Mutating a nanobody against a DUF285 domain-containing protein

The target, a DUF285 domain-containing protein from the Mycoplasma mycoides group: MSKVKSLYNTFAGAVSFNRNISNWVTSNVENMQGTFSRAKSFSQNLSKWDVKKVIITKDFNKEVQNTFGNENLPKFNISITYSK

The starting nanobody binder, numbered sequentially along its chain: QVQLVESGGGLVQPGGSLRLSCAASGFTISSNLVNWYRQVPGQGLEWVTSIFTDSETYYADSVKGRFTVSRDNPKSTVSLQMNSLKPEDTGVYYCMAFNPGSLEPTHWGQGTQVTVSS

Predicted structure:
């Protein structure tokens, strides 16, 4: 099995999830599409996540930008994009 | 050998129940976060539930109140009790385990088919 390369939809729709996961090892992750889409309670600080290999950010925090955004986001090198 | 193996899938009528098992061998499940995912062919994986090392649990909206995840560390298993099953719960269910505080490899099972159909 490979190291974690994808957090695709890992907590999408997890409306009560707000556990501190800032210490996760993310250095090999390439895909963060939808990881916290509609995760309505999530507000932890992920700005120290290693996101150097991330190439997909679509919908990372879709529908929760007002509760999980700004200084708490991983410091992505590419913009987060959103589907309609 | 290090393995994570799902079992317990099958065919069930709407409203029925199934209990899935995720069994670890060759490593300590108690140090691992365990996630359940499901996949309809041609679609991406959908997160279903997580159970953390302290047994705290989280659920997708679509399964909350119907599914219960639990761990049995002495038996090196995590179980997913699925009640009030609906046709939209049909898919291949995968368990995944990893230690989020380390660089150790992620463990994936090969999946078990759940079919909810009259």
């Amino acid at each position: 099995m490979s190291k974690v390369k994808s957090l695709y939809n890992t907590f999408a729709g997890a409306v009560s999830f707000n556990r501190n996961i800032s210490n996760w090892v993310t250095s090999n992750v390439e895909n963060m599409q939808g990881t916290f889409s509609r995760a309505k309670s999530f507000s932890q600080n992920l700005s120290k996540w290693d996101v150097k290999k991330v190439i997909i950010t679509k919908d990372f925090n879709k529908e929760v930008q007002n509760t999980f955004g700004n200084e708490n986001l991983p410091k992505f090198n590419i913009s987060i994009t959103y589907s309609k | 050998q290090v393995q994570l193996v799902e079992s317990g899938g099958g065919l069930v009528q709407p409203g029925g129940s199934l209990r899935l098992s995720c069994a670890a061998s060759g490593f300590t499940i108690s140090s691992n976060l365990v996630n359940w995912y499901r996949q309809v062919p041609g679609q991406g994986l959908e997160w279903v539930t997580s159970i953390f090392t302290d047994s705290e649990t989280y659920y997708a909206d679509s399964v909350k109140g119907r599914f219960t995840v639990s761990r049995d560390n002495p038996k090196s298993t995590v179980s997913l009790q699925m009640n009030s099953l609906k046709p939209e719960d049909t898919g291949v269910y995968y368990c995944m385990a990893f230690n989020p505080g380390s660089l150790e490899p992620t463990h994936w099972g090969q999946g078990t088919q759940v079919t909810v159909s009259s």

Every structure and binding effect described here is computed, not measured.

Step 1. Does D to K at binder position 54 affect binding? It seems to: predicted binding weakens. D54, in CDR2, forms a salt bridge with target R19, and the variant has no reliable pose. Lysine probably turns an attraction between opposite charges into a repulsion. The starting design remains the baseline.

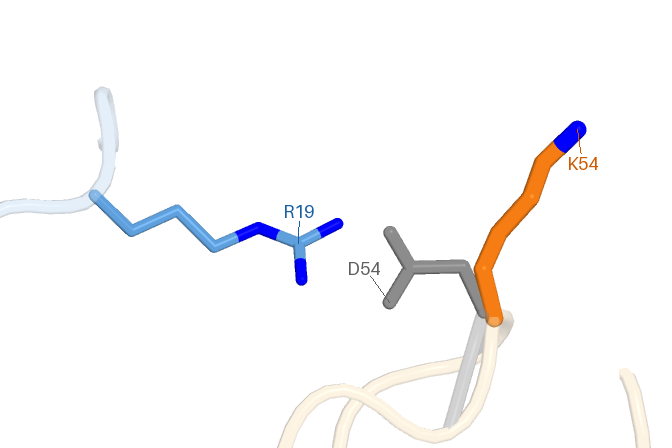
D to K at position 54 beside target R19, with the old side chain gray, the new one orange and the target blue. In every panel, a dashed line is a polar contact in that particular model; some don't hold up in repeat predictions, and the text doesn't count them.

Step 2. Is binding worse or better with E to K at position 56, Y to D at 58 and Y to F at 59? Worse, by prediction. In the baseline's CDR2, E56 also pairs with target R19, Y58 rests against target S16 and F17, and Y59 grazes the surface. The variant cannot be placed confidently. Reversing a charge and removing a ring could both hurt, but the effects are inseparable.

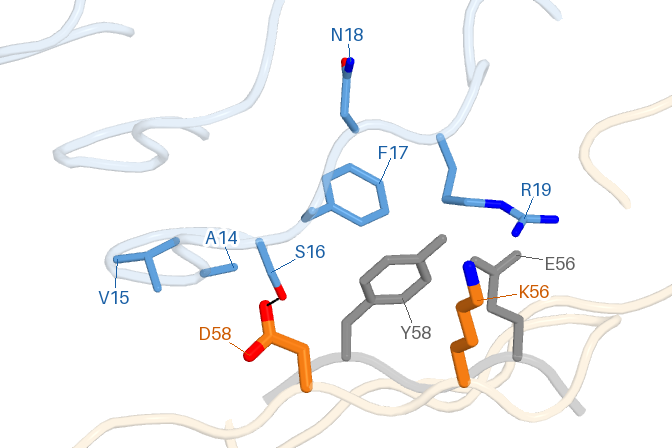
Y to D at position 58 and E to K at 56, with target S16, F17 and R19.

Step 3. With I to L at position 29, T to A at 57 and T to D at 106, does the binder hold more tightly or more loosely? More tightly, the prediction says. Positions 29 and 57 have no lasting target contact before or after. In CDR3, T106 only brushes the target's first residues, whereas D106 hydrogen-bonds to the backbone of target S6. That is a plausible cause, though not isolated here. All three mutations enter the baseline.

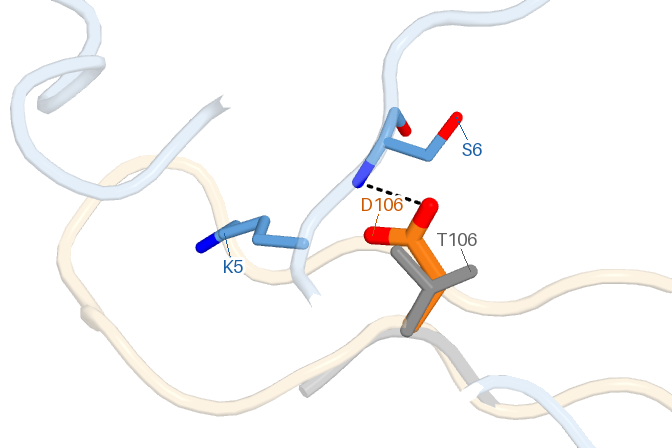
T to D at position 106, with target K5 and S6.

Step 4. Is the effect of F to W at position 52 on affinity positive, negative or null? Strongly negative, as modelled. F52, in CDR2, nestles among target F11, F17, R19, I21 and W24. With tryptophan, no dependable pose emerges, suggesting that this largely hydrophobic site cannot fit the larger double ring.

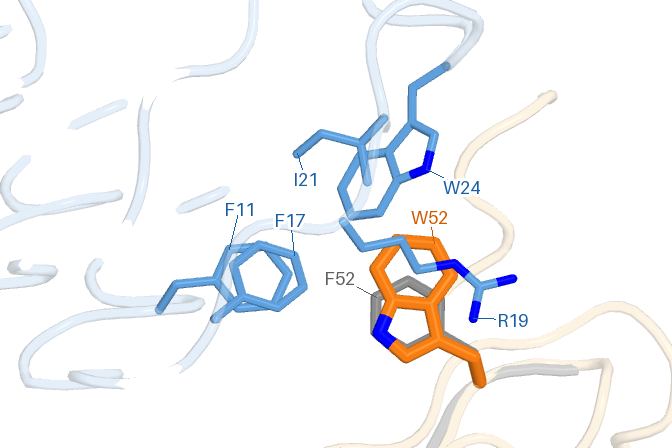
F to W at position 52, among target F11, F17, R19, I21 and W24.

Step 5. Do L to E at position 33, F to W at 52 and Y to W at 59 make the binder less effective? Yes, it is predicted to be far less effective. L33, in CDR1, lies against target W24, and the backbone of Y59 hydrogen-bonds to target S16. The variant has no trustworthy pose. A charge against W24 may be costly, but W52 already does great harm alone, so we cannot judge the other two.

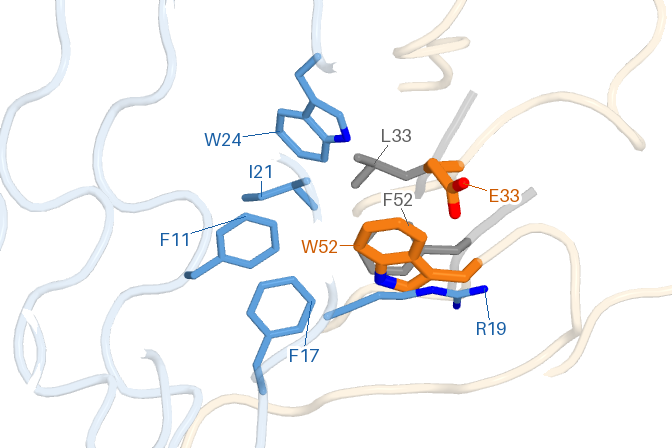
F to W at position 52 and L to E at 33, with target F17, R19 and W24.

Step 6. Is Y to F at position 58 bad news for binding? No, the prediction is good news. Both rings lie against target F17 and R19, and binder framework residue L45 gains contact with target Y8. Perhaps the hydroxyl costs something to bury, though the local contacts do not explain the gain. F58 joins the baseline.

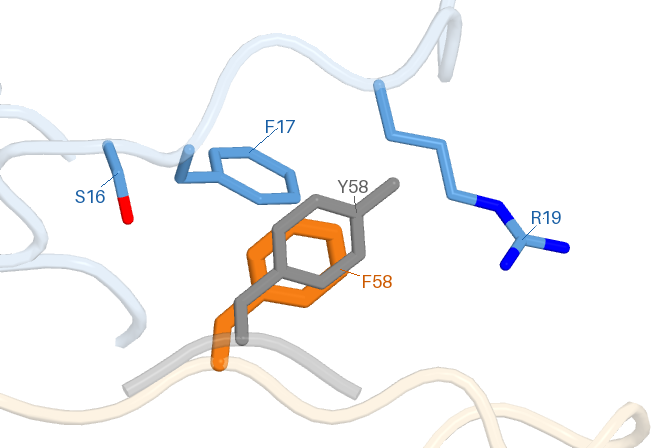
Y to F at position 58, with target S16, F17 and R19.

Step 7. Do F to M at position 52 and F to Y at 98 affect binding? They seem to: predicted binding weakens sharply. F52 occupies its hydrophobic site, while F98, in CDR3, touches target K5, L7 and W24. The variant finds no convincing pose. Either the flexible methionine or the added hydroxyl could be responsible.

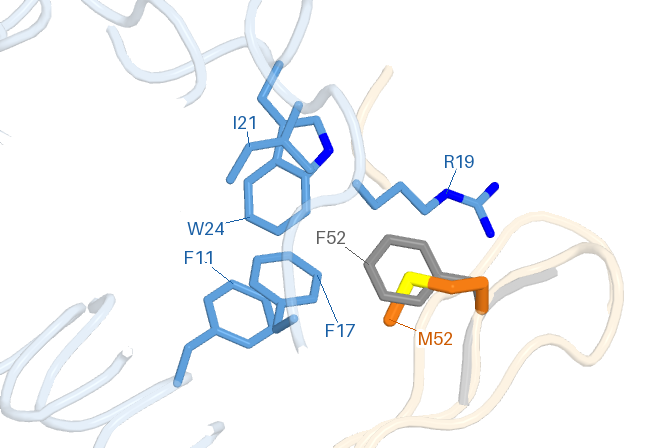
F to M at position 52, among target F11, F17, R19, I21 and W24.

Step 8. Is binding worse or better with F to Y at position 52 and D to P at 54? Much worse, as computed. Y52 only skims target F11, and P54 has no lasting contact to replace the salt bridge with target R19. The binder shifts: its W47 picks up target Y8, but L33 leaves target W24 and L45 leaves target Y8 and N9. Disturbing two neighboring anchors probably unseats it.

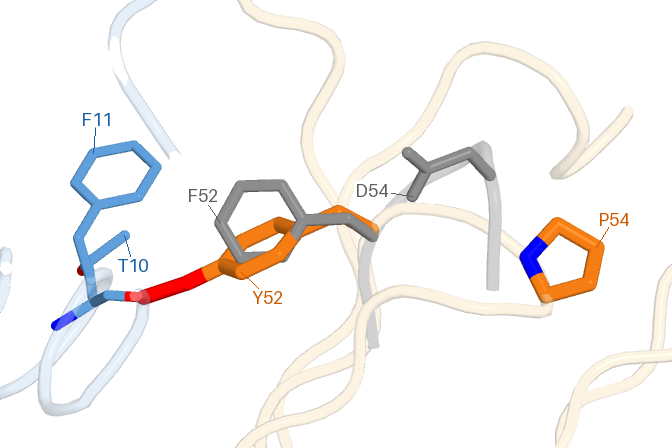
F to Y at position 52 and D to P at 54, with target T10 and F11.

Step 9. Does L to I at position 33 give a tighter or looser hold than the baseline? A far looser one is predicted. Leucine sits against target W24, while isoleucine yields no reliable pose. The two are equally large and similarly hydrophobic, but isoleucine branches nearer the backbone, so shape probably matters here.

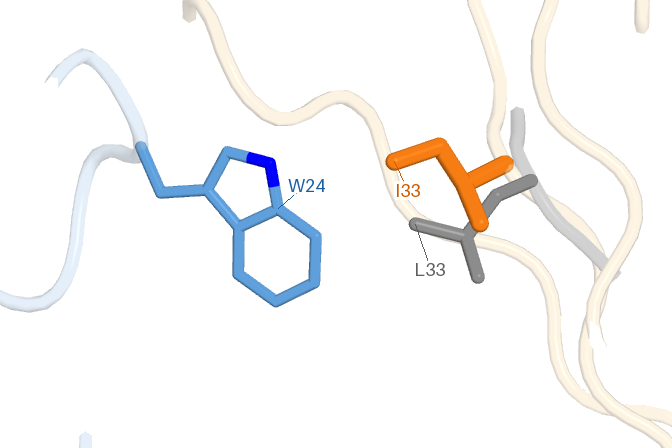
L to I at position 33, beside target W24.

Step 10. Is the effect of D to T at position 106 positive, negative or null? Strongly negative for predicted affinity. D106 leans on target K5 and bonds to the backbone of target S6, and restoring threonine leaves the pose uncertain. This isolates one mutation from step 3 and suggests that a carboxylate suits a backbone donor next to a lysine.

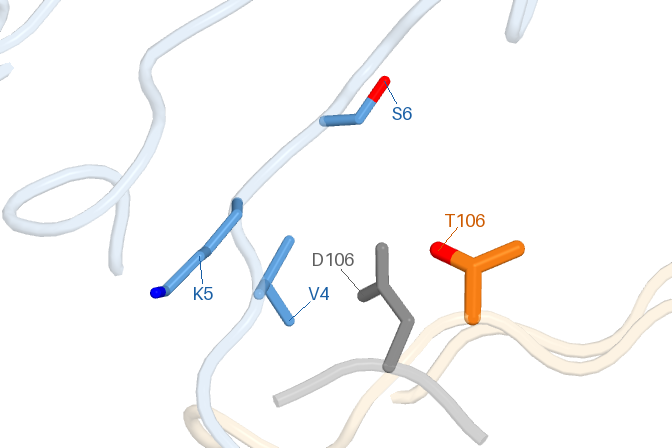
D to T at position 106, with target V4, K5 and S6.

Step 11. Does G to F at position 101 make the binder less effective? No, more effective, according to the prediction. This CDR3 glycine hardly reaches target V25, whereas phenylalanine settles against target N23 and W24. It probably helps by covering surface that glycine leaves bare. F101 is carried into the baseline.

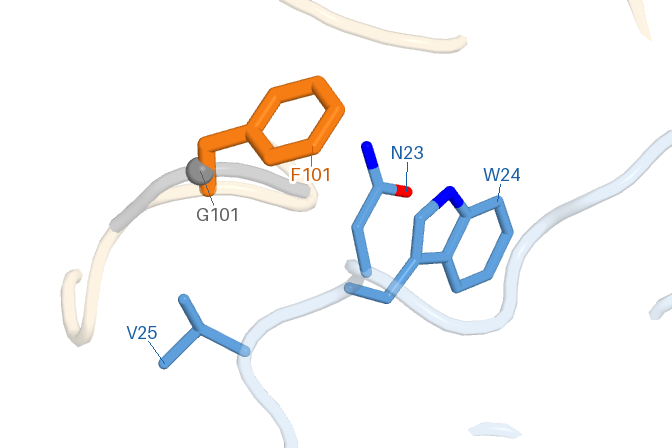
G to F at position 101, with target N23, W24 and V25.

Step 12. Is N to Q at position 35 bad news for binding? Yes, the prediction is bad news. N35, in CDR1, grazes target T10, and glutamine only grazes target T10 and F11. The longer amide may fit less comfortably, but such faint contacts do not explain the loss.

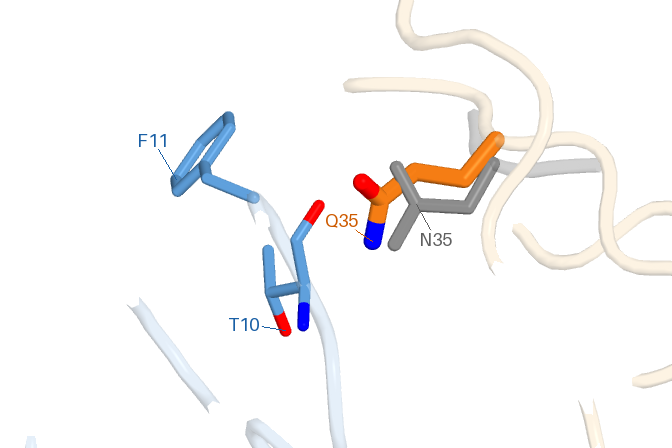
N to Q at position 35, with target T10 and F11.

Step 13. Do F to H at position 52 and D to N at 54 affect binding? They seem to: predicted binding falls steeply. The variant cannot be placed reliably. Histidine brings polarity to the hydrophobic site of F52, and asparagine lacks the charge that pairs D54 with target R19. Either or both may matter.

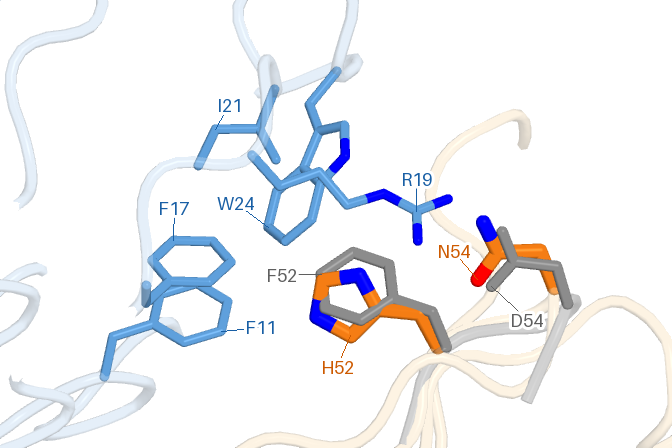
F to H at position 52 and D to N at 54, with target F11, F17, R19 and W24.

Step 14. Is binding worse or better with L to F at position 33, P to R at 100 and F to P at 101? Far worse, by prediction. All three baseline residues touch target W24, and P100 also makes a backbone-to-backbone hydrogen bond with target V25. No credible pose remains. Moving the proline may reshape CDR3, but no single mutation can be blamed.

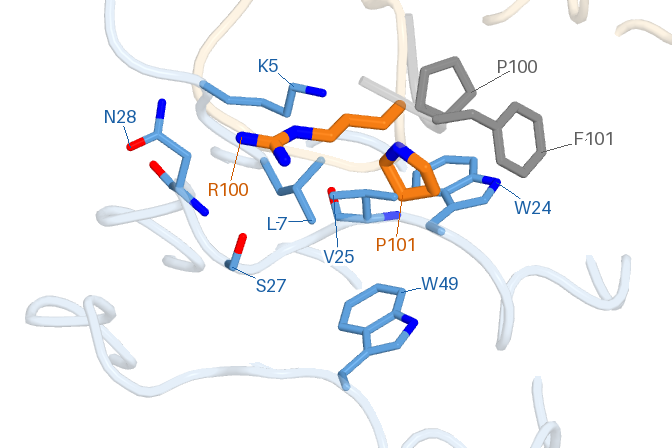
F to P at position 101 and P to R at 100, with target W24, V25 and N28.

Step 15. Does F to L at position 101 tighten or loosen the hold? Neither; it is predicted to bind about as well. Leucine keeps the contact with target N23 but not with W24. A sizeable hydrophobic side chain seems sufficient, aromatic or not. The baseline keeps F101.

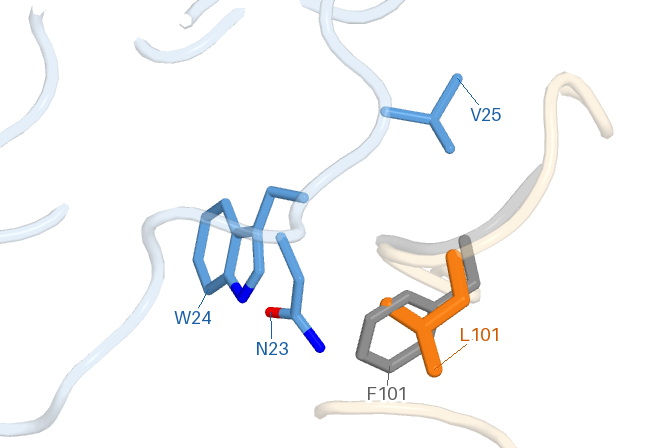
F to L at position 101, with target N23, W24 and V25.

Step 16. Is the effect of N to L at position 99 positive, negative or null? Strongly negative for computed affinity. N99 hydrogen-bonds to target K5 through its own backbone, and the variant has no dependable pose. Leucine has the same backbone, so that contact alone does not explain the loss. Asparagine may help hold CDR3 in shape.

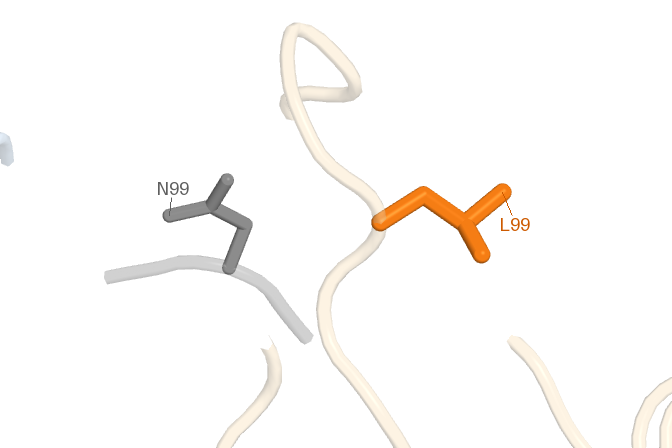
N to L at position 99, with no target residue close enough to be drawn.

Step 17. Do F to L at position 98 and D to E at 106 make the binder less effective? No, it is predicted to be far more effective. L98 touches target K5 and W24, as F98 does. E106 keeps the backbone bond to target S6 and now rests against S6 rather than K5. Elsewhere, binder N35 and Y59 gain hydrogen bonds to target T10 and S16, while binder L45, D61 and K64 lose contacts with target N9, V15 and S16. A smaller hydrophobic residue and a longer acid may let the interface settle, but neither can take the credit alone. Both mutations are kept.

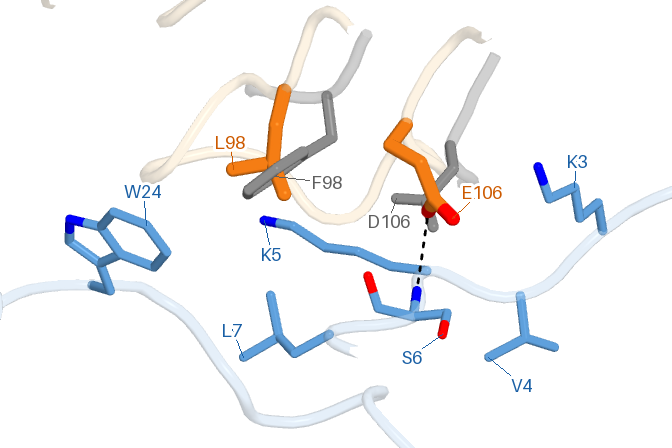
D to E at position 106 and F to L at 98, with target K5, S6, L7 and W24.

The design from step 17 is the best overall, with a confidently modelled interface and predicted binding far better than at the start. It carries L29, A57, F58, L98, F101 and E106.

Its sequence: QVQLVESGGGLVQPGGSLRLSCAASGFTLSSNLVNWYRQVPGQGLEWVTSIFTDSEAFYADSVKGRFTVSRDNPKSTVSLQMNSLKPEDTGVYYCMALNPFSLEPEHWGQGTQVTVSS

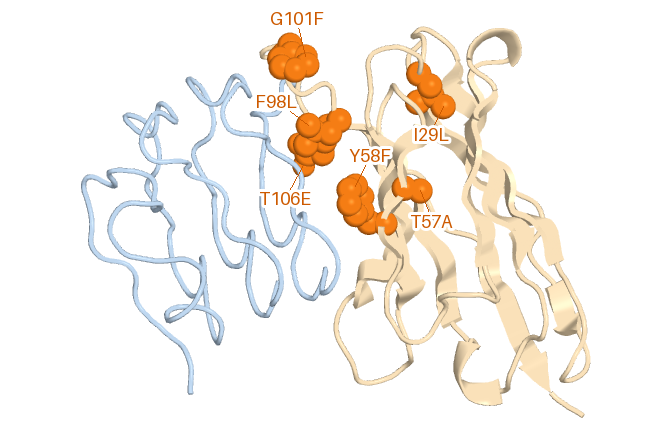
The final complex, with the target pale blue, the binder pale orange and the side chains that differ from the start as orange spheres.

What does this target want from a binder? The predictions favor closely fitted hydrophobic side chains around target W24: binder L33, F52, L98 and P100, with phenylalanine or leucine at neighboring position 101. At target R19, they favor the acidic binder D54 and E56, with F58 lying against target R19 and F17. Near target K5 and S6, they favor binder N99 and an acid at position 106. In the final model, binder N35 and Y37 also bond to the backbone of target T10, and binder D61 pairs with target K40.

The predictions argue against positive charges facing target R19, and against binder I33, Q35, L99 or T106. Every variant that replaces binder F52 fares far worse, although only tryptophan is tried alone. Even a conservative mutation can be costly where the fit appears close.